# Nanobody design against the cyanophage Pam3 plug protein gp18

This site asks a binder to satisfy exposed backbone groups, cover small hydrophobic patches and accommodate charges of both signs, all on one stretch of strands and loops. The target is the cyanophage baseplate Pam3 plug gp18 domain-containing protein, possibly a single domain of it, and the binder is a 126-residue nanobody.

Target sequence: MKRIPLRPVPAQTLSVVLSGQNCQIAVHQKSTGLYLDLELDNAPIVTTVLCHDRVRLVRAAYLGFVGDLAFVDTQGHADPQYQDLGSRFVLAYLEPLEL

Starting nanobody: EVQLVESGGGVVQPGGSLRLSCAASGFTISEYAMYWYRQAAGIERELIASIYLNGYTRYVDSVKGRFTISRDNSENTMYLQMNSLRAEDTGLYYCARPRNRDEIYPVPRSEIKYYWGQGTLVTVSS

Predicted starting complex, target first:
């Protein structure tokens, strides 16, 4: 698994390459929790997915994404929030062999 | 050393077909996302088709239903089957692979680097 560095800010968009896939990830804090969007080569894969601790964000193979994403609370079992992104709350890329 | 070599380009009439090949060396083609781009005179390279590790494919609307990307892992070669060719399909066709399999530090999309082949010319003319 690989850690995607995030900043502790309410909204951010980043471009990364994951298993050769050109990904755009958006992370947005709302009153109800932290939400994630994933695009692959400018095509949406998942949109406005509520992030829970240790819950895979794409999950379904039919979406065509190689691997998966999940947030991990390194200090407990809380769902992520923006204040501690990049420290307590880590966004992990799960490689295909790890699934 | 990573190398990509395109072949199969040529002159064809509208409505015709061509099959492009991209022979890869220095890496295993099934371990990377692979792309076809094209470049018409006076414009930037345009992504037209993608194939990912899991075998899923994506196409831009202008080629969807006419072009098919595929790969043969035993020959370490990617293909582009082009059917129902039109004059606007004329251009230089490149295969591409991201330079890094993983780039976990965020970068601007324009700064993502690729290995490119030399290109193969497709001319659709009556």
């Amino acid at each position: 698994m690989k850690r995607i560095p995030l900043r502790p800010v309410p909204a951010q968009t980043l471009s990364v390459v994951l298993s050769g896939q050109n990904c755009q990830i958006a992370v947005h804090q709302k009153s109800t929790g932290l939400y994630l969007d994933l695009e692959l080569d400018n095509a949406p894969i998942v949109t406005t997915v509520l992030c829970h601790d240790r819950v895979r964000l794409v999950r379904a193979a039919y979406l065509g994404f190689v691997g998966d994403l999940a947030f991990v609370d390194t200090q407990g079992h809380a769902d992520p929030q923006y204040q501690d992104l990049g420290s307590r709350f880590v966004l992990a890329y799960l490689e295909p062999l790890e699934l | 050393e990573v190398q990509l070599v395109e072949s199969g380009g040529g002159v064809v009439q509208p409505g015709g077909s061509l099959r492009l090949s991209c022979a890869a060396s220095g890496f295993t083609i099934s371990e990377y996302a692979m792309y076809w781009y094209r470049q018409a005179a006076g414009i930037e390279r345009e992504l037209i088709a993608s194939i990912y590790l899991n075998g899923y494919t994506r196409y831009v609307d202008s080629v969807k239903g006419r072009f098919t990307i595929s790969r043969d892992n035993s020959e370490n070669t990617m293909y582009l089957q082009m059917n129902s060719l039109r004059a606007e399909d004329t251009g230089l066709y490149y295969c591409a692979r991201p330079r890094n399999r993983d780039e976990i530090y965020p970068v601007p999309r324009s700064e993502i680097k690729y290995y490119w082949g030399q290109g193969t010319l497709v001319t659709v003319s009556s």

Numbering is sequential along each chain and follows no antibody scheme. Residues belong to the binder unless marked as the target's. Every structure and outcome here is a computed prediction, judged at the interface, and none is measured.

## Mutant 1

Tyr56→Met + Ile104→Asp scores below the starting design. In CDR2, Tyr56 hydrogen-bonds to the backbone of target Ala61 and rests against target Tyr62 and Gly64, while Ile104 in CDR3 lies against target Lys2. The mutant has no reliable pose, so any pairing of the new aspartate with that lysine remains speculation.

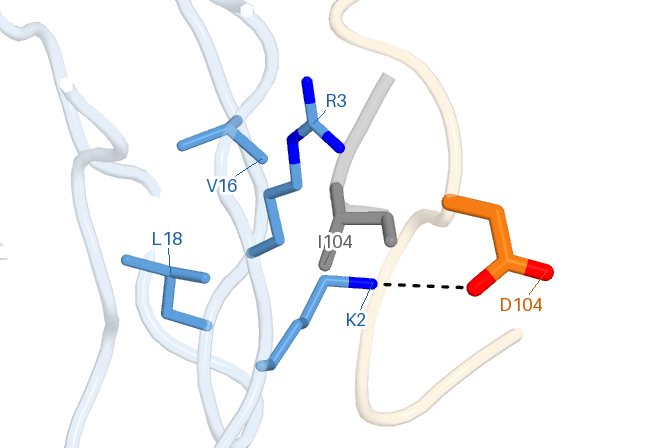
Ile104→Asp, with the old side chain gray, the new one orange, and target Lys2, Arg3, Val16 and Leu18 blue. The close-ups each come from a single predicted structure, whose polar contacts are dashed; the description keeps to bonds found in a majority of the models.

## Mutant 2

With Tyr56→Leu + Glu103→Val, the design scores below the start. Leucine cannot supply the tyrosine's side-chain hydrogen bond, whereas valine could in principle keep the backbone pairing between position 103 and target Val17. The predicted placement is too uncertain to show what survives.

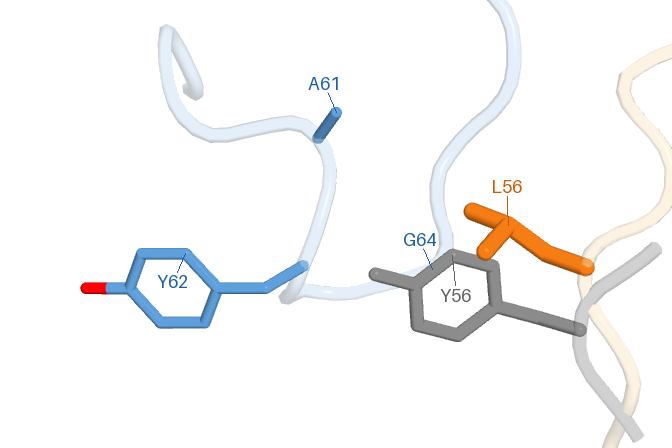
Tyr56→Leu beside target Ala61, Tyr62 and Gly64.

## Mutant 3

Tyr52→Asn + Tyr56→His also scores below the start. Tyr52 contacts target Gln21, Leu40 and Asp41, hydrogen-bonding to the last; Asn52 instead bonds to target Gln21 and the Gly64 backbone. His56 retains only the contact with target Gly64. Although Ser50 picks up a bond to target Asp41, the new polar contacts apparently do not repay the lost aromatic surface.

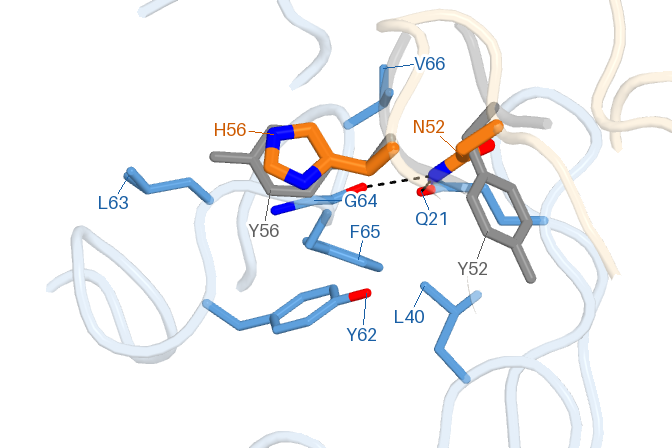
Tyr52→Asn + Tyr56→His with target Gln21, Leu40 and Tyr62 through Val66.

## Mutant 4

Arg58→His + Val107→Leu scores far below the start. Arg58 hydrogen-bonds to the backbone of target Leu63, and Val107 pairs backbone to backbone with target Ser15. Histidine has less reach and leucine favors strands less than valine, but no dependable pose supports either explanation.

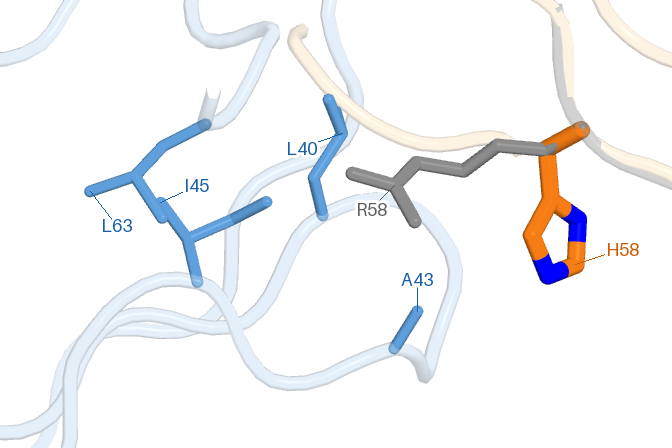
Arg58→His laid onto the earlier pose, near target Leu40, Ala43, Ile45 and Leu63.

## Mutant 5

The pair Tyr105→Leu + Ile112→Leu lands far below the start. The original side chains lie against target Pro5 and Val17, respectively. Leucine is hydrophobic too, which suggests that shape matters at one or both positions, though the mutant cannot be placed with confidence.

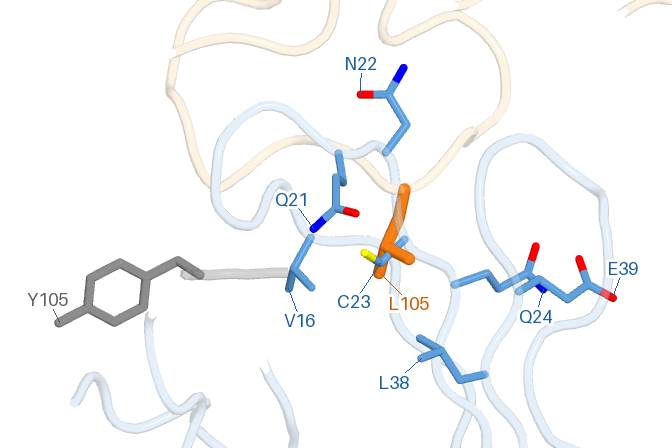
Tyr105→Leu laid onto the earlier pose, with target residues including Val16, Asn22, Gln24 and Leu38.

## Mutant 6

Arg109→Tyr + Ile112→His scores far below the start. Arg109 hydrogen-bonds to target Gln24 and Asn42, and Ile112 covers target Val17. Rings may substitute poorly for a flexible hydrogen-bond donor and an aliphatic contact, but the new geometry is unresolved.

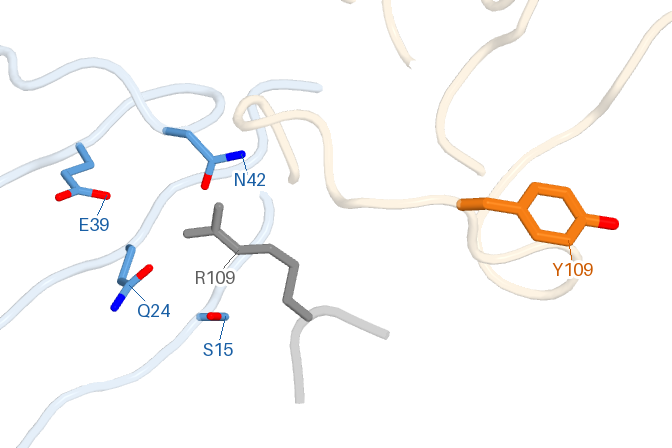
Arg109→Tyr laid onto the earlier pose, near target Ser15, Gln24, Glu39 and Asn42.

## Mutant 7

Asp102→Ser + Pro106→Val puts the score far below the start. Asp102 forms a salt bridge with target Lys2 and bonds to the backbone of target Ser19, while Pro106 sits against target Pro5 and Leu14. No trustworthy pose emerges; losing the charge, the proline's rigidity or both could be responsible.

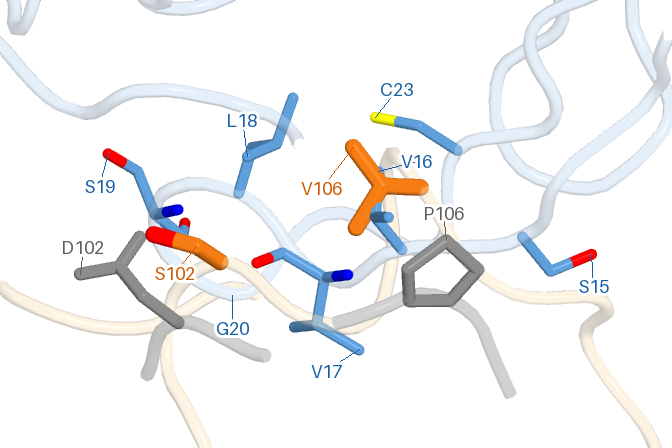
Asp102→Ser + Pro106→Val laid onto the earlier pose, along target Ser15 through Gly20.

## Mutant 8

Tyr35→Glu + Arg109→Thr scores far below the start. In CDR1, Tyr35 hydrogen-bonds to target Asp41 and the target Gly20 backbone. Glutamate could repel that aspartate, and threonine is probably too short for the arginine's bonds. Both are inferences, since the modelled complex is uncertain.

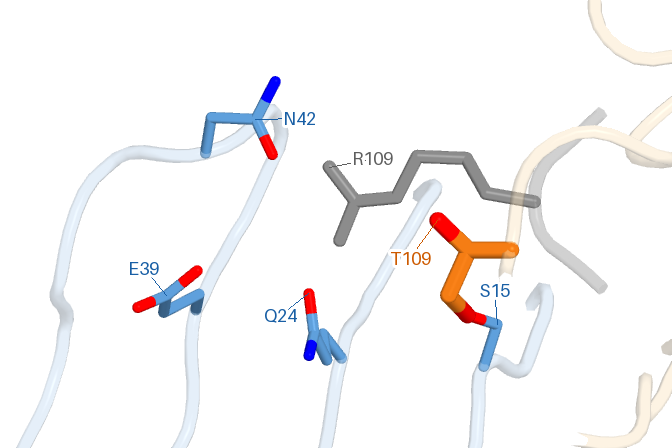
Arg109→Thr with target Ser15, Gln24, Glu39 and Asn42.

## Mutant 9

Tyr35→Asn + Pro98→Val scores above the start, and both mutations are carried forward. Asn35 keeps a hydrogen bond to target Asp41 but gives up the one to target Gly20. Where Pro98 meets only target Gly20, Val98 also reaches target Val17 and Asn22.

Nearby, Ala33 trades simple contact with target Gly20 for a backbone hydrogen bond, while Tyr52 loses its bond to target Asp41. The pair may let the target's loop settle more closely against the binder, though neither mutation can be credited alone.

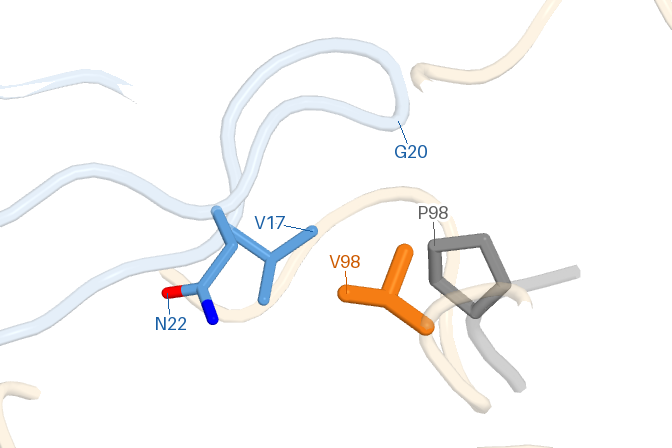
Pro98→Val beside target Val17, Gly20 and Asn22.

## Mutant 10

Leu53→Thr + Glu103→Ile scores far above the best design so far, mutant 9, and both mutations are kept. Leu53 contacts target Gln21 and Val66, whereas Thr53 only grazes the latter. Ile103 preserves the glutamate's backbone pairing and packing with target Val17.

No added contact explains the gain. Plausibly, a nonpolar, β-branched residue suits a strand beside valine better than a charged one, but threonine may contribute too.

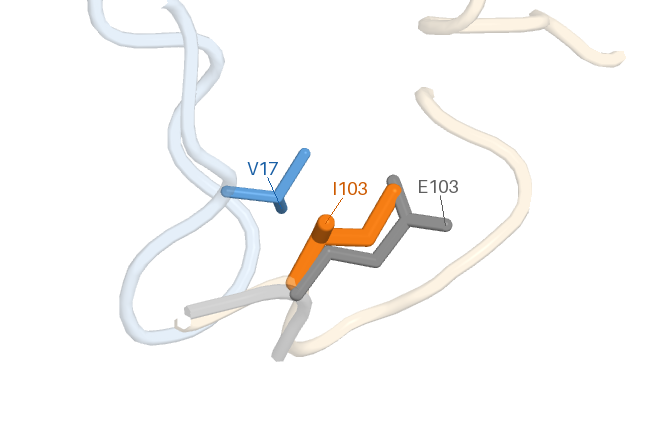
Glu103→Ile against target Val17.

## Mutant 11

Tyr32→Ser + Asp102→Ser scores far below the best design so far, now mutant 10. Position 32 loses its light touch on target Gly20, and the salt bridge to target Lys2 disappears. The binder adopts a different pose, with the Ser102 backbone bonded to target Arg56. Together with mutant 7, this suggests that Asp102 helps anchor CDR3.

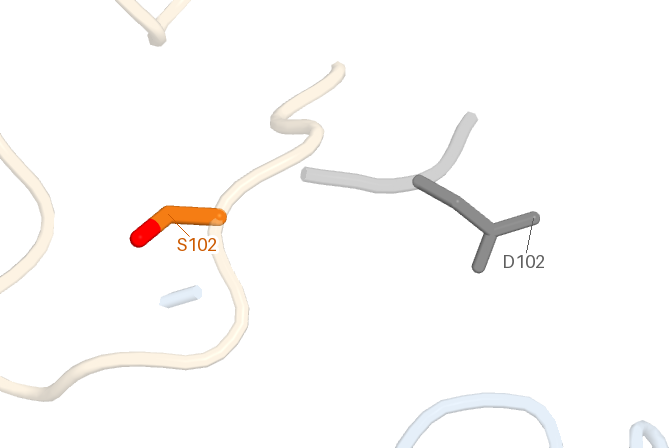
Asp102→Ser with the old binder laid onto the new pose and no target residue close enough to draw.

## Mutant 12

With Arg101→His + Ile103→Glu, the score falls below the best design so far. Backbone bonds to target Val17, Ser19 and Gly20 all persist, and His101 adds packing against that glycine. The contacts do not explain the drop, although it fits a preference for isoleucine over glutamate at 103.

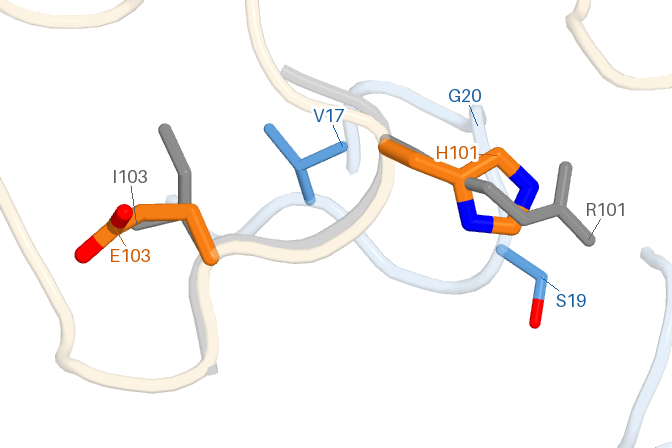
Arg101→His + Ile103→Glu along target Val17, Ser19 and Gly20.

## Mutant 13

Thr53→Tyr + Pro108→Tyr scores far below the best design so far. The original residues only brush target Val66 and Ser15, respectively, and neither tyrosine finds a stable contact. The pose shifts, perhaps to accommodate the bulk. Asn54 leaves target Val66, Tyr56 leaves target Leu63, and Arg109 loses its salt bridge to target Glu39.

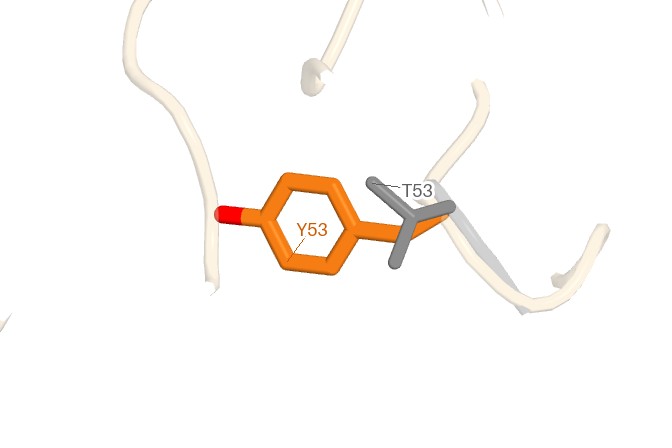
Thr53→Tyr with the old binder laid onto the new pose and no target residue within drawing range.

## Mutant 14

Tyr32→Ala + Pro108→Met comes in far below the best design so far. The light original contacts with target Gly20 and Ser15 hardly explain this, and the mutant has no reliable pose. Either residue may help shape its own loop.

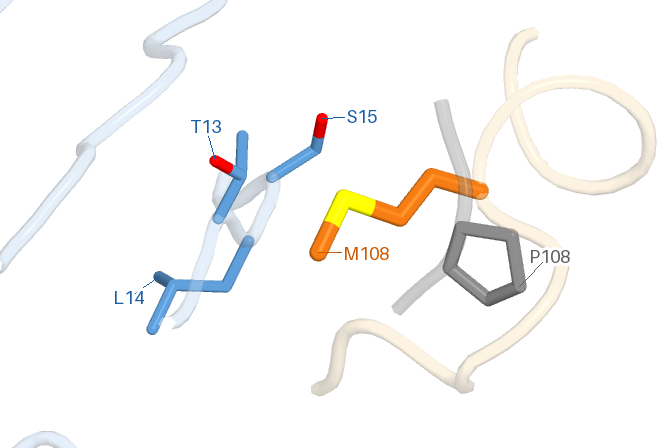
Pro108→Met laid onto the earlier pose, near target Thr13, Leu14 and Ser15.

## Mutant 15

Val98→Pro + Arg101→Tyr scores far below the best design so far. Tyr101 keeps the backbone bonds to target Ser19 and Gly20, but Pro98 only skims the glycine that valine covers. Looser packing there would agree with mutant 9, though losing the arginine may also cost.

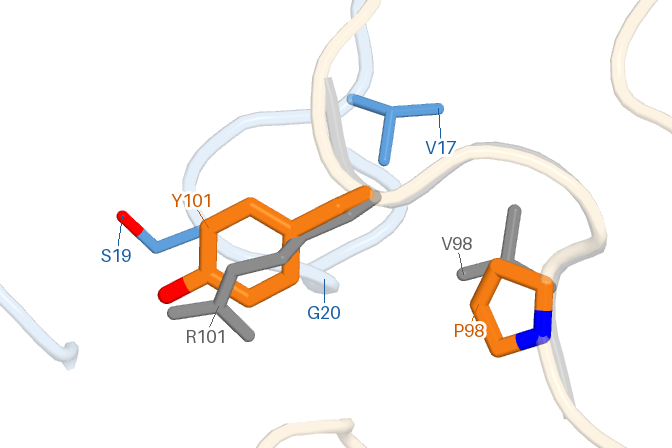
Val98→Pro + Arg101→Tyr with target Val17, Ser19 and Gly20.

## Mutant 16

Tyr32→Phe + Arg101→Glu yields a score far below the best design so far. The first mutation removes a hydroxyl from a marginal contact, and the second reverses the charge beside target Ser19. Charge reversal seems the likelier cause, but the placement is too uncertain to tell.

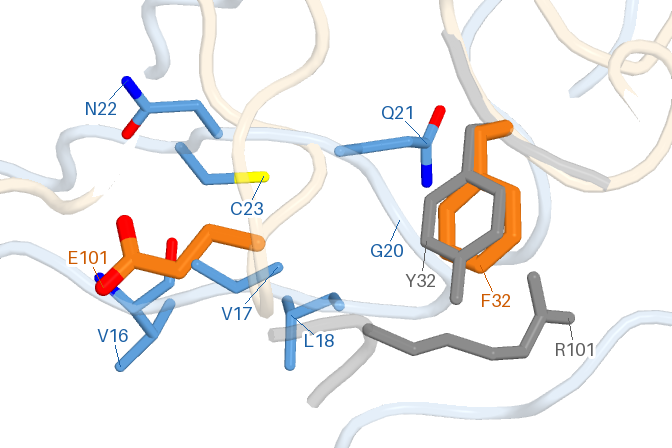
Tyr32→Phe + Arg101→Glu laid onto the earlier pose, with target residues including Val17, Gly20 and Asn22.

## Mutant 17

Arg58→Leu + Arg109→Leu scores far below the best design so far. Leu58 retains the arginine's contact with target Ala43. Leu109 merely grazes target Ser15 and Gln24, giving up hydrogen bonds to target Gln24 and Asn42 and the salt bridge to target Glu39. That lost polar network is the more likely cause.

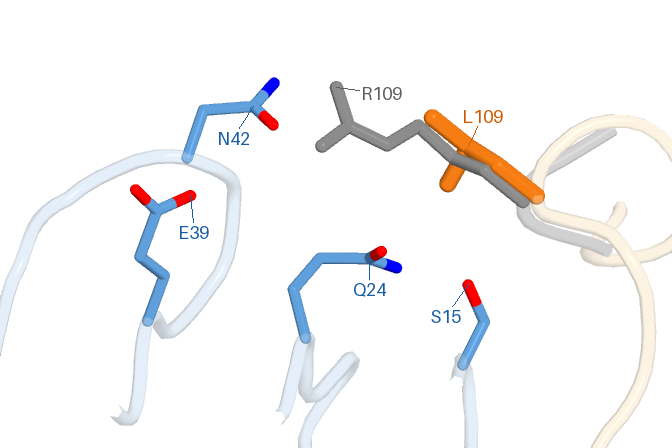
Arg109→Leu facing target Ser15, Gln24, Glu39 and Asn42.

## Mutant 18

The combination Val107→Ile + Ile112→Met scores far below the best design so far. Val107 pairs with and rests on target Ser15, while Ile112 fits among target Ser15, Val17 and Asn22. These conservative mutations leave no dependable pose, suggesting a tight steric fit at one or both positions.

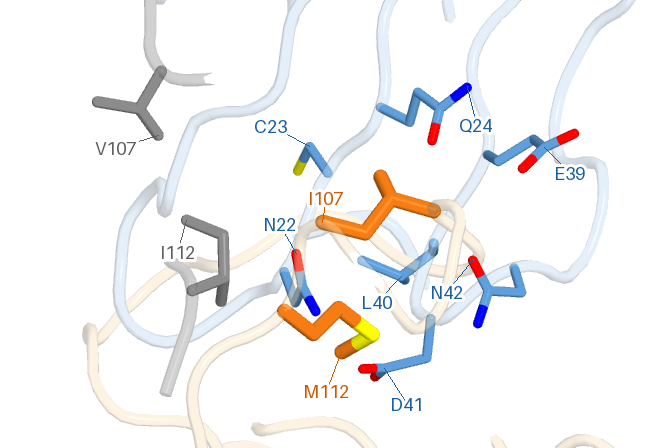
Val107→Ile + Ile112→Met laid onto the earlier pose, with target Asn22 through Gln24 and Glu39 through Asn42.

## Mutant 19

Tyr32→Gln + Asn54→His scores about level with the best design so far and is not carried forward. Gln32 brushes target Gly20 as tyrosine does, and His54 preserves the contacts with target Gly64 and Val66. Tyr52 gains contact with target Gln21 and a bond to target Asp41, without evident net benefit.

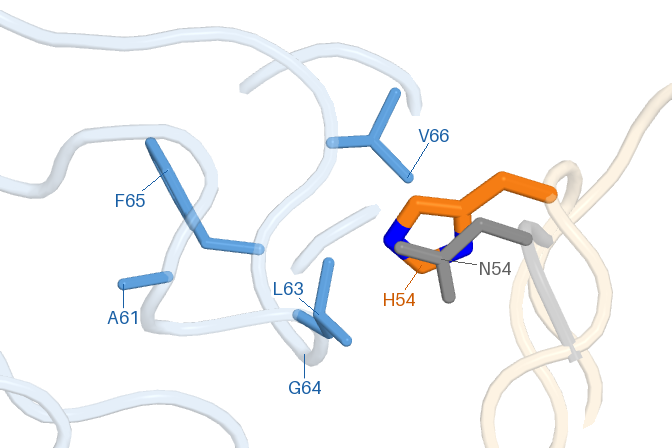
Asn54→His beside target Ala61 and Leu63 through Val66.

## The final design

The best overall is mutant 10, which carries Tyr35→Asn + Leu53→Thr + Pro98→Val + Glu103→Ile. It scores far above the start, and its interface is predicted with confidence.

Final sequence: EVQLVESGGGVVQPGGSLRLSCAASGFTISEYAMNWYRQAAGIERELIASIYTNGYTRYVDSVKGRFTISRDNSENTMYLQMNSLRAEDTGLYYCARVRNRDIIYPVPRSEIKYYWGQGTLVTVSS

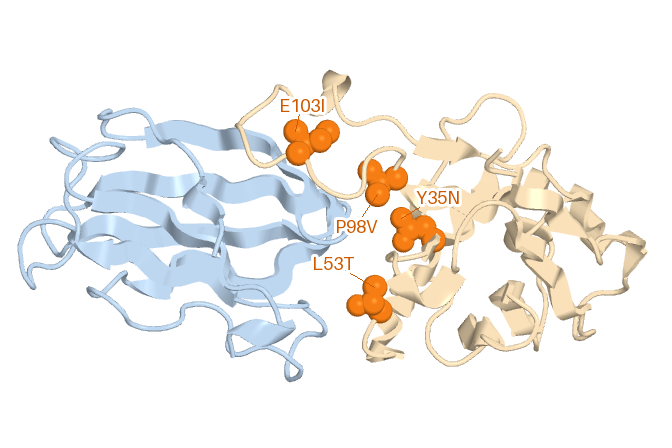
The final complex, with the target pale blue, the binder pale orange and side chains that differ from the start as orange spheres.

## What this target wants from a binder

The predictions favor a CDR3 that pairs with the target's backbone: Val107 with target Ser15, Ile103 with target Val17, and Arg101 with target Ser19 and Gly20. Ala33 adds a backbone bond to that same glycine. Around this pairing they favor compact nonpolar side chains, namely valine at 98 and 107, isoleucine at 103, 104 and 112, and proline at 106.

Complementary charges flank the modelled pairing, with Asp102 meeting target Lys2 and Arg109 reaching target Glu39, Gln24 and Asn42. In CDR2, the favored Tyr52 and Tyr56 supply aromatic cover for target Leu40, Leu63 and Gly64. Smaller polar residues at 35 and 53 accompany the gains, and Gln32 with His54 is tolerated.

The predictions argue against removing those charges, replacing Arg101, shrinking the CDR2 tyrosines, putting bulky residues in place of Pro108, or assuming that similar hydrophobic residues are interchangeable at 107 and 112. Because every mutant changes two positions, each single-residue preference remains an inference.